# Mutating an antibody Fv against a ribonuclease P protein

The target is the ribonuclease P protein component from Eubacteriales: MKKIYRLRKRRDFNYTYKKGKSVANQYLVLVYRRSGLPVTRAGFSVSKKFGKSVKRNRIRRQLKEIYRKRIPYVKEGFDLIFVVRKNARDVEFSKIEEAVDNLLRRAELFKEMG

The starting Fv, with heavy and light chains each numbered sequentially: VH: QVQLQESGPGLVKPSETLSLTCTVSGGSISSLIYYWGWIRQPPGKGLEWIGSIDALGETDYNPSLKSRVTISVDTSKNQFSLKMNSMTAADTAVYYCARIDAVVPKDNPEEYTNYFGYWGQGTLVTVSS VL: QSALTQPPSVSGAPGQRVAISCTGSSANIGAGDGVHWYQQLPRTAPKLLIYGNDERPSGVPDRFSGSQSGTSASLVITGLQPEDEADYFCQSDDFSLDATVFGTGTKVTVL

Predicted complex (target, then binder):
Amino acid sequence: MKKIYRLRKRRDFNYTYKKGKSVANQYLVLVYRRSGLPVTRAGFSVSKKFGKSVKRNRIRRQLKEIYRKRIPYVKEGFDLIFVVRKNARDVEFSKIEEAVDNLLRRAELFKEMG
Amino acid sequence: QVQLQESGPGLVKPSETLSLTCTVSGGSISSLIYYWGWIRQPPGKGLEWIGSIDALGETDYNPSLKSRVTISVDTSKNQFSLKMNSMTAADTAVYYCARIDAVVPKDNPEEYTNYFGYWGQGTLVTVSS
Amino acid sequence: QSALTQPPSVSGAPGQRVAISCTGSSANIGAGDGVHWYQQLPRTAPKLLIYGNDERPSGVPDRFSGSQSGTSASLVITGLQPEDEADYFCQSDDFSLDATVFGTGTKVTVL
Repeated sequence: MKKIYRLRKRRDFNYTYKKGKSVANQYLVLVYRRSGLPVTRAGFSVSKKFGKSVKRNRIRRQLKEIYRKRIPYVKEGFDLIFVVRKNARDVEFSKIEEAVDNLLRRAELFKEMG
Repeated sequence: QVQLQESGPGLVKPSETLSLTCTVSGGSISSLIYYWGWIRQPPGKGLEWIGSIDALGETDYNPSLKSRVTISVDTSKNQFSLKMNSMTAADTAVYYCARIDAVVPKDNPEEYTNYFGYWGQGTLVTVSS
Repeated sequence: QSALTQPPSVSGAPGQRVAISCTGSSANIGAGDGVHWYQQLPRTAPKLLIYGNDERPSGVPDRFSGSQSGTSASLVITGLQPEDEADYFCQSDDFSLDATVFGTGTKVTVL
């Protein structure tokens, strides 16, 4: 995923947690706020309690790939954080994909097809 | 400012169930970014994590206690609760509720770890025949 | 057995430096989990003192500092003051136990 679409800095994560709205399902929490930047940036956060480094990196890579395919369809001007919940352990890719789409829809972050 | 207060009986008979409630004020238990936990401390001893719950009801329990612990949340009352079955004298302790906060590490903002940011004052529970 | 071991007590005169170790394993501190520290004054609830190995919450004096190396962590108090007399606990997650664990606790006595 290209760097311009990534939320990368600690201060941007902290600010998004502090000021953002949130929606959740059993697998993920989405925290989101309007940033005013020309692109939407997404970050992907997982607890160290989720598992060993290999498992944490795997779920982050899955989320990054799922989100990357949605970038053309997501509204610009937001900062997003997808937070992985415990229930996402060992869940198949298709369920995580559905969970991402569910949250983007409920946060009204998909572009309208007008 | 967030405040937490434990309530419940201070005395429980052996083999009976402990039931405690934590009331949260100055903040909302409906927040999706916090967890809510129970910790206990036997008199003169260290701290033991019992478990935690989020606003959606997802629980995480200390495996050594899991078979007899239930934590629940009532967002309409801004409360969360602990039930612990089959109490014995070894369960005599001060019981604390706490808000669990996340920290974003300096060197990897795509990870987080949790600490107990705000604690209730604690309530002594004695298990005695 | 506790997963995180601390000395039972340390002492120092006012103005001195004391250090409190927290010894863990590859399943907790050694897995890169952040270590948090709590101060518990007599007959009170614990209070967060250090988080994420070495960060101080607002209001905690800079004479408290933390560090982590390998499977161990350390809390250092410089310029020891009478109000620092308390119990101190470290905390980490442990994947082998699938639990949040606290250290055994250290009583700091100011002489």

All structures and binding effects here come from computation, not from measurement.

1. What does light Phe95Trp do to the starting design? The ranking is essentially unchanged. In CDR-L3, phenylalanine rests against the target's Gly51 and Lys52. The larger indole also reaches target Lys49, but light Thr100 loses its hydrogen bond to that lysine. The start remains the working design.

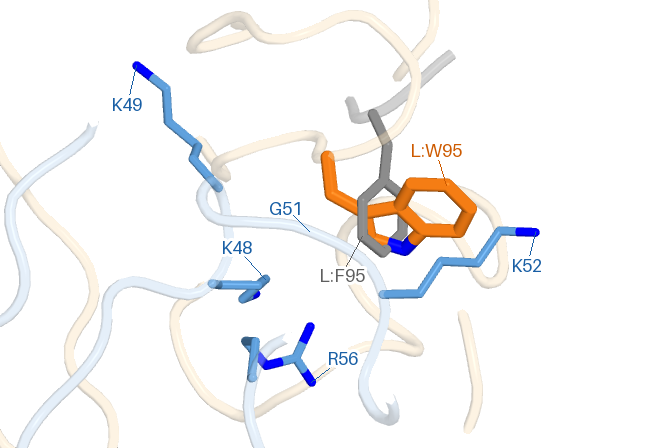
Light Phe95Trp near target Lys49, Gly51 and Lys52, with the old side chain gray, the new one orange and target residues blue. Here and below, any dashes link polar atoms that lie close in one sampled model; the discussion ignores those that don't recur across predictions.

2. How do heavy Glu110Asn and light Thr100Asn fare together? The pair ranks worse and is dropped. Glu110, in CDR-H3, forms salt bridges with the target's Arg6 and Lys64 and lies against Phe44 and Arg60; the shorter, neutral asparagine keeps only the backbone hydrogen bonds. Light Asn100 fails to hydrogen-bond to target Lys49. The lost charge is a plausible cause, though neither mutation is tested alone.

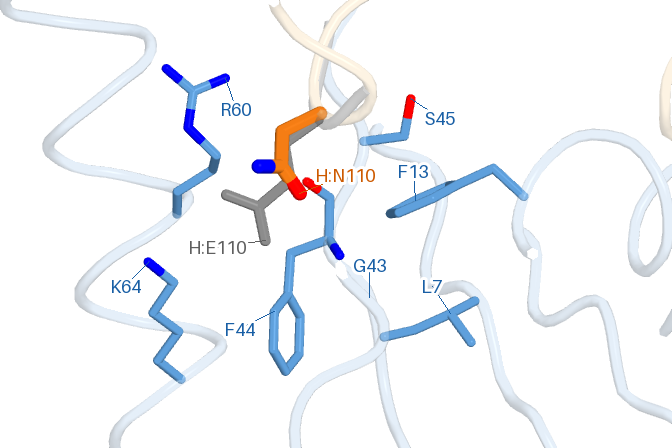
Heavy Glu110Asn with target Phe44, Arg60, Lys64 and their neighbors.

3. What follows from heavy Glu111Tyr with light Ala99Trp? Predicted affinity decreases sharply, and both are discarded. Glu111 pairs with the target's Lys48, Arg56 and Arg60. Tyrosine fits against them and hydrogen-bonds to Arg60, but cannot balance their charge. Light residue 99 only grazes target Lys49 in either form. That makes heavy 111 the likelier culprit, without ruling out the tryptophan.

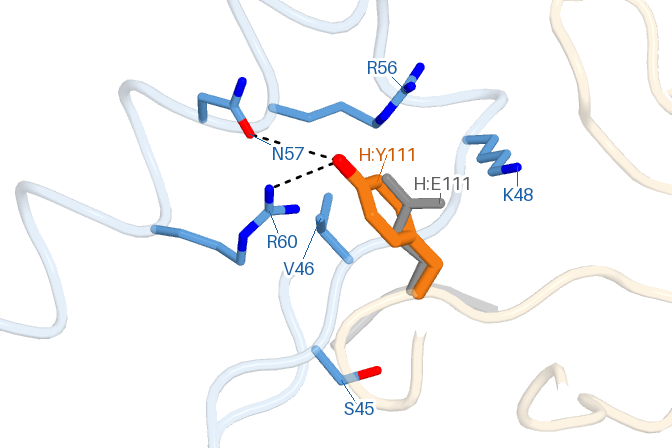
Heavy Glu111Tyr among target Val46, Lys48, Arg56 and Arg60.

4. Does heavy Glu58Met, in CDR-H2, change the ranking? Not appreciably, so glutamate stays. Methionine still leans on the target's Arg85 but gives up the salt bridge to it, the contact with Asn87 and a hydrogen bond to the Lys86 backbone. Heavy Asp54 also pairs with Arg85, which may make this acid dispensable.

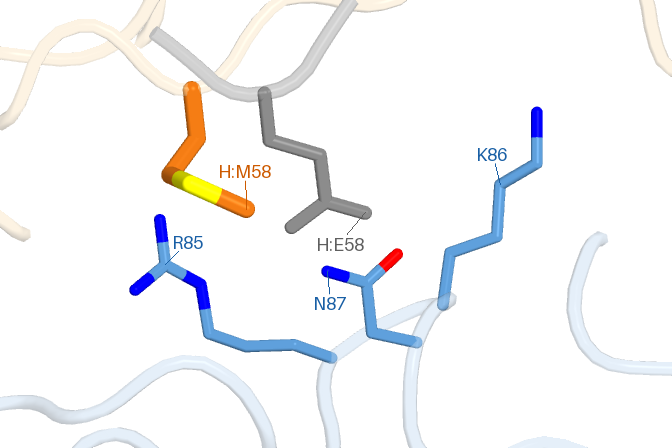
Heavy Glu58Met beside target Arg85, Lys86 and Asn87.

5. What happens with light Gly32Leu, in CDR-L1? It ranks level with the working design and is not adopted. Glycine's backbone hydrogen bond to the target's Lys48 gives way to leucine contact with the same residue. Light Asp33 gains a salt bridge to Lys48, while light Thr100 releases Lys49. These exchanges seem to cancel.

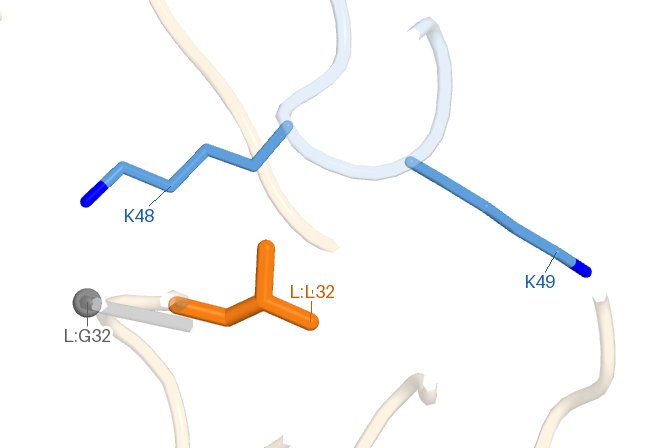
Light Gly32Leu next to target Lys48 and Lys49.

6. How does heavy Leu32Ala compare? By the score it is neither superior nor inferior, and leucine remains. This CDR-H1 leucine covers the target's strand residues Ser22, Val23 and Ala24, a surface that alanine only brushes. Heavy Leu56 picks up contact with target Asn25, and light Thr100 again loses its hydrogen bond. Covering this strand appears to contribute little.

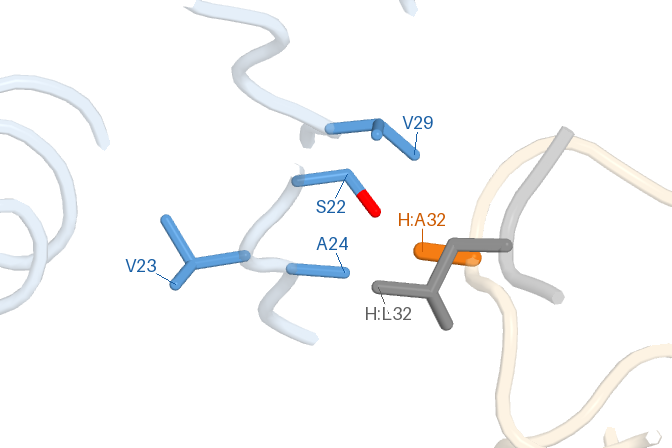
Heavy Leu32Ala facing target Ser22, Val23, Ala24 and Val29.

7. What is the effect of heavy Asp60Glu? Predicted affinity holds steady, so the working design stands. The CDR-H2 aspartate forms salt bridges with the target's Lys49 and Lys86. The longer glutamate touches both but pairs only with Lys49, and heavy Glu58 loses its bridge to Arg85. This part of the charge network seems tolerant of rearrangement.

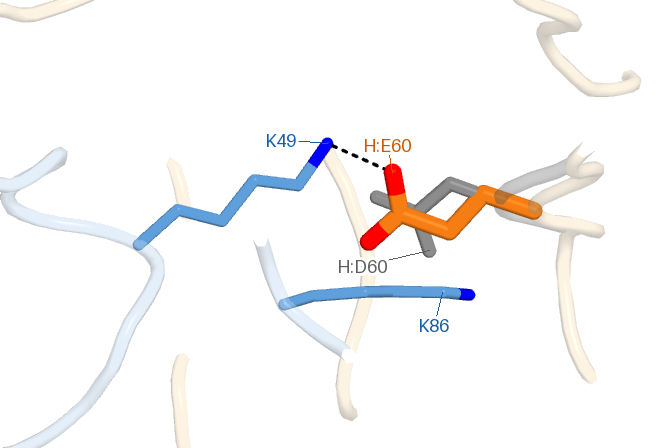
Heavy Asp60Glu with target Lys49 and Lys86.

8. Where does heavy Tyr112His rank? About level, and it is not kept. Tyrosine, in CDR-H3, lies over the target's Ser45, Val46, Ser47 and Val83, while its backbone hydrogen-bonds to those of Val46 and Lys48. Histidine preserves this backbone pairing, loses Val83 and adds a hydrogen bond to Ser45, apparently an even trade.

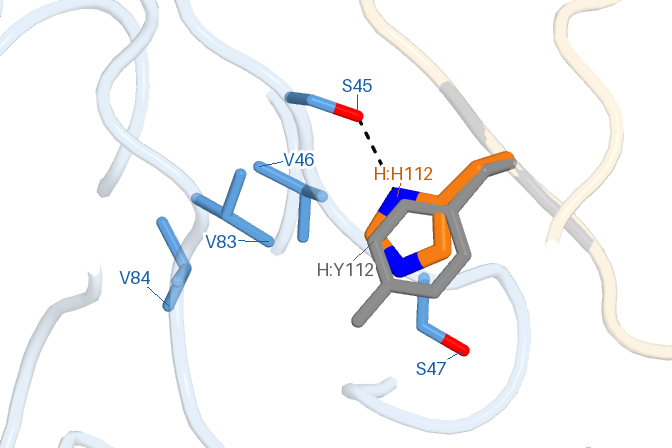
Heavy Tyr112His over target Ser45, Val46, Ser47 and Val83.

9. What comes of heavy Lys106Tyr, also in CDR-H3? A large predicted loss, so it is rejected. Both side chains make only glancing contact with the target's Arg10, which explains little. Elsewhere, despite some new contacts, heavy Tyr112 loses its backbone pairing with target Val46 and Lys48, and heavy Asp60 its bridge to Lys86. The mutation may shift how the whole loop sits.

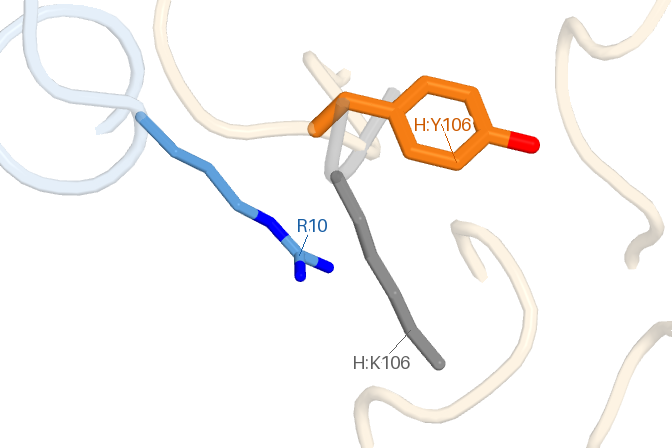
Heavy Lys106Tyr near target Arg10.

10. How does heavy Leu32Phe fare? The ranking hardly moves, and leucine is retained. The ring keeps the contacts with the target's Ser22, Val23 and Ala24 and extends to Val29. With alanine, leucine and phenylalanine all ranking alike, hydrophobic size seems to matter little here.

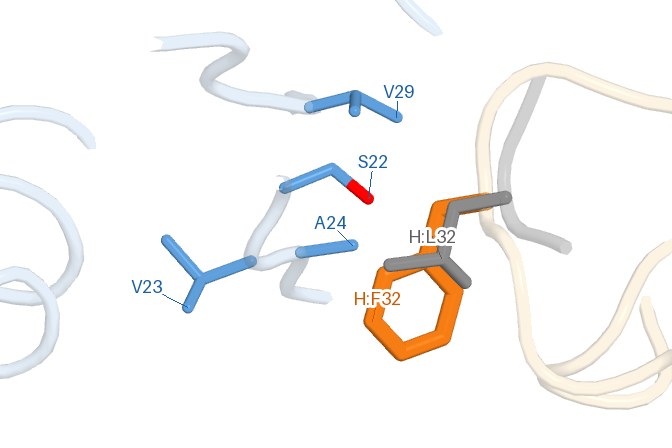
Heavy Leu32Phe facing target Ser22, Val23, Ala24 and Val29.

11. What does light Asp33Asn do? It ranks better and becomes the working design. The mutation replaces a CDR-L1 acid with an amide of similar size, and both sit at the fringe of the target's Lys48. The only other change is the loss of light Thr100's hydrogen bond to Lys49, so the contacts do not explain the gain.

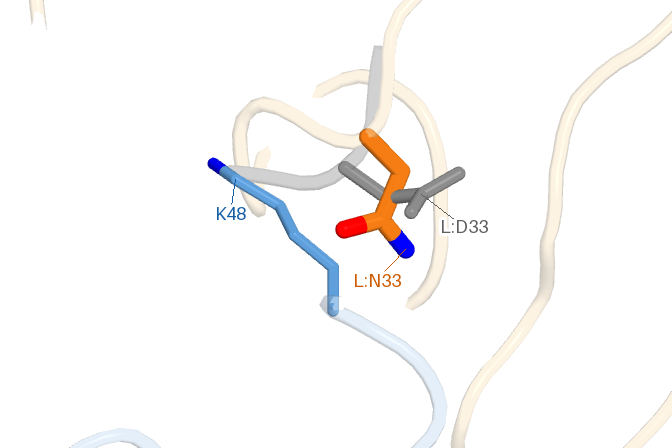
Light Asp33Asn near target Lys48.

12. What about heavy Ala102Leu? Predicted affinity increases, and the mutation joins the working design. The CDR-H3 alanine has no persistent contact with the target, whereas leucine reaches the helix residue Tyr17. Burying hydrophobic surface against that ring is a likely reason, although a salt bridge also appears between light Asp98 and target Arg89.

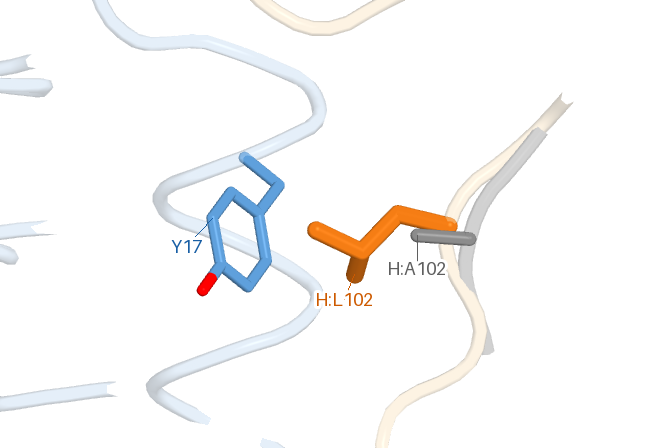
Heavy Ala102Leu beside target Tyr17.

13. How do heavy Pro105Gly and heavy Glu111Asp perform together? The pair is superior by the score, and both are carried forward. Proline only skims the target's Arg10, while the more flexible glycine makes a backbone hydrogen bond to it. The shorter Asp111 retains the bridges to target Lys48, Arg56 and Arg60. Heavy Glu110 gains contact with target Phe13 and a hydrogen bond to the Phe44 backbone. The loop may be settling more closely, but neither mutation can be credited alone.

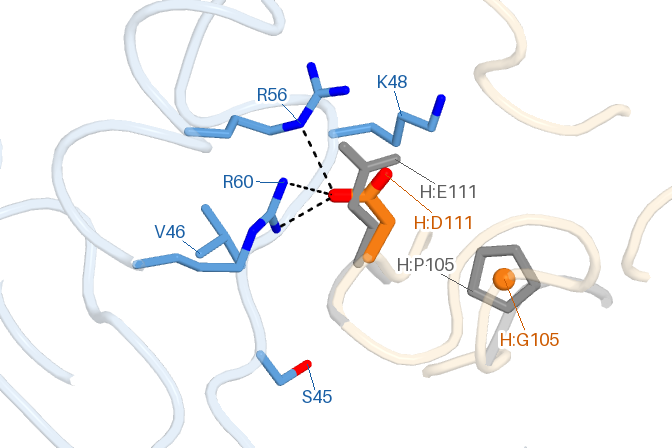
Heavy Glu111Asp and Pro105Gly, with target Ser45, Val46, Lys48, Arg56 and Arg60.

14. What results from heavy Pro109Leu? It ranks far lower, so proline stays. Leucine keeps proline's contacts with the target's Arg10 and Phe13 and adds Lys9. However, heavy Glu110 loses its Phe13 contact and its hydrogen bond to Phe44, and heavy Asp60 its bridge to Lys86. Proline's rigid ring may hold the loop in a shape that positions the neighboring acid.

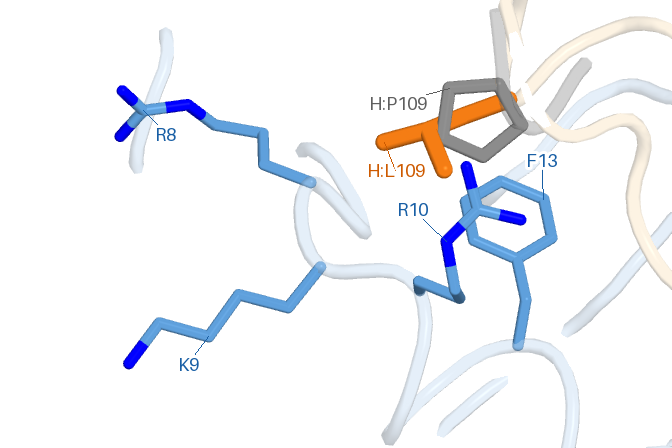
Heavy Pro109Leu with target Arg8, Lys9, Arg10 and Phe13.

15. How does heavy Asp111Ser compare? It is inferior by the score and is set aside. Small, neutral serine forfeits the salt bridges to the target's Lys48, Arg56 and Arg60, leaving only faint contacts. This single mutation supports what trial 3 suggests: the basic cluster favors a negative charge.

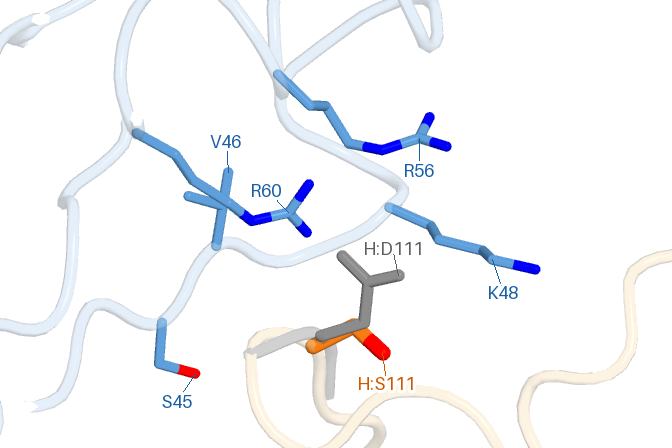
Heavy Asp111Ser with target Val46, Lys48, Arg56 and Arg60.

16. What does heavy Tyr112Asn change? Little in the ranking, and tyrosine stays. Like histidine, asparagine keeps the backbone pairing and hydrogen-bonds to the target's Ser45. It still touches Ser47 but no longer covers Val46 or Val83, and heavy Asp111 loses its bridge to Lys48. An aromatic ring appears optional here.

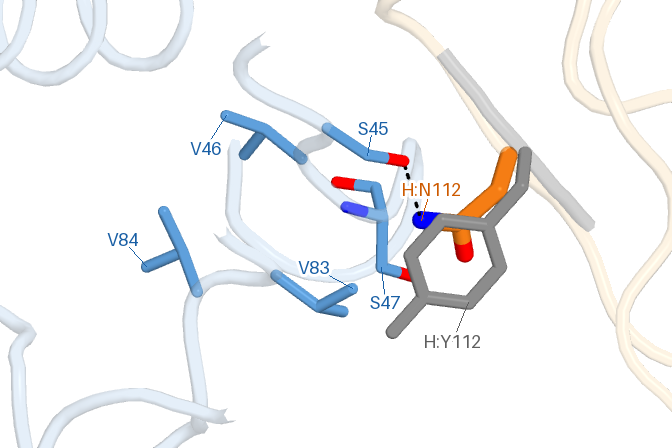
Heavy Tyr112Asn over target Ser45, Val46, Ser47 and Val83.

17. And heavy Tyr112Lys? The predicted loss is large, and the mutation is rejected. Lysine retains the backbone pairing and the contact with the target's Ser47, but neither lies against Ser45 nor hydrogen-bonds to it. Heavy Val104 and Thr113 also lose contact with target Asn14 and Lys48, respectively. Since asparagine sheds similar packing without penalty, the likelier problem is a positive charge on an already basic surface, perhaps compounded by the missing Ser45 contact.

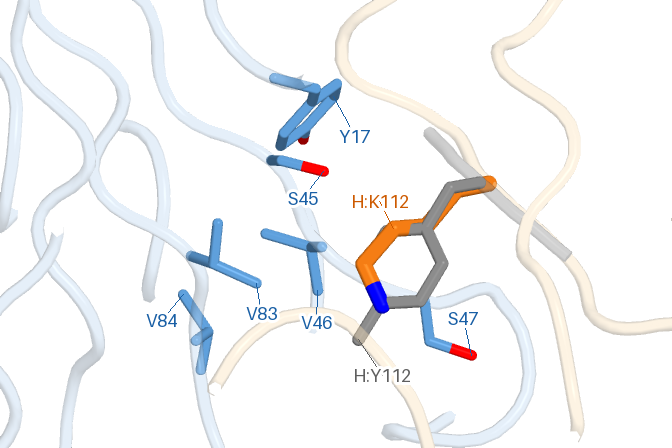
Heavy Tyr112Lys with target Tyr17, Ser45, Val46, Ser47 and Val83.

The best design overall comes from trial 13 and carries light Asp33Asn with heavy Ala102Leu, Pro105Gly and Glu111Asp. It ranks far better than the start, and its interface is predicted with confidence.

Its sequence is: VH: QVQLQESGPGLVKPSETLSLTCTVSGGSISSLIYYWGWIRQPPGKGLEWIGSIDALGETDYNPSLKSRVTISVDTSKNQFSLKMNSMTAADTAVYYCARIDLVVGKDNPEDYTNYFGYWGQGTLVTVSS VL: QSALTQPPSVSGAPGQRVAISCTGSSANIGAGNGVHWYQQLPRTAPKLLIYGNDERPSGVPDRFSGSQSGTSASLVITGLQPEDEADYFCQSDDFSLDATVFGTGTKVTVL

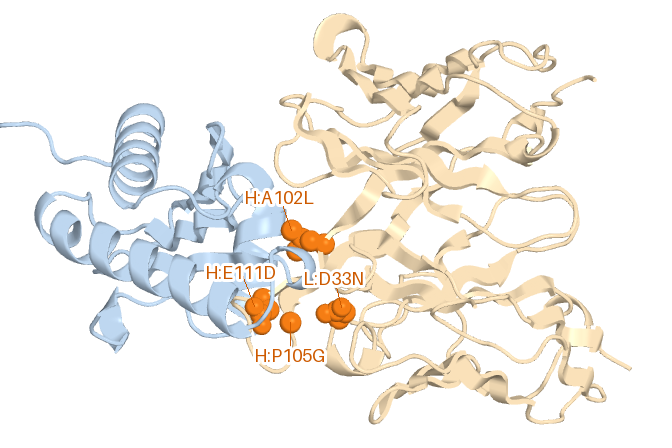
The final complex, with the target pale blue, the binder pale orange and side chains that differ from the start as orange spheres.

What does this target want from a binder? The predictions favor an interface carried by CDR-H3, with acids set into the target's basic surface. Heavy 111 needs an acid facing Lys48, Arg56 and Arg60. Glutamate at heavy 110, reaching Arg6 and Lys64, also looks important, though it is changed only alongside another mutation. Heavy 112 pairs with the target backbone and accepts tyrosine, histidine or asparagine. Leucine at heavy 102 suits target Tyr17, and the favored loop has proline at heavy 109 and glycine at heavy 105, the latter tested only with Asp111.

Heavy 32, 58 and 60 and light 32 and 95 tolerate the substitutions tried, with no predicted gain. Nor is every acid useful, since light 33 ranks higher as asparagine. The predictions argue against neutralizing heavy 111 or, less certainly, heavy 110, and against lysine at heavy 112. They also disfavor tyrosine at heavy 106 and leucine at heavy 109, both of which disturb contacts elsewhere in the loop.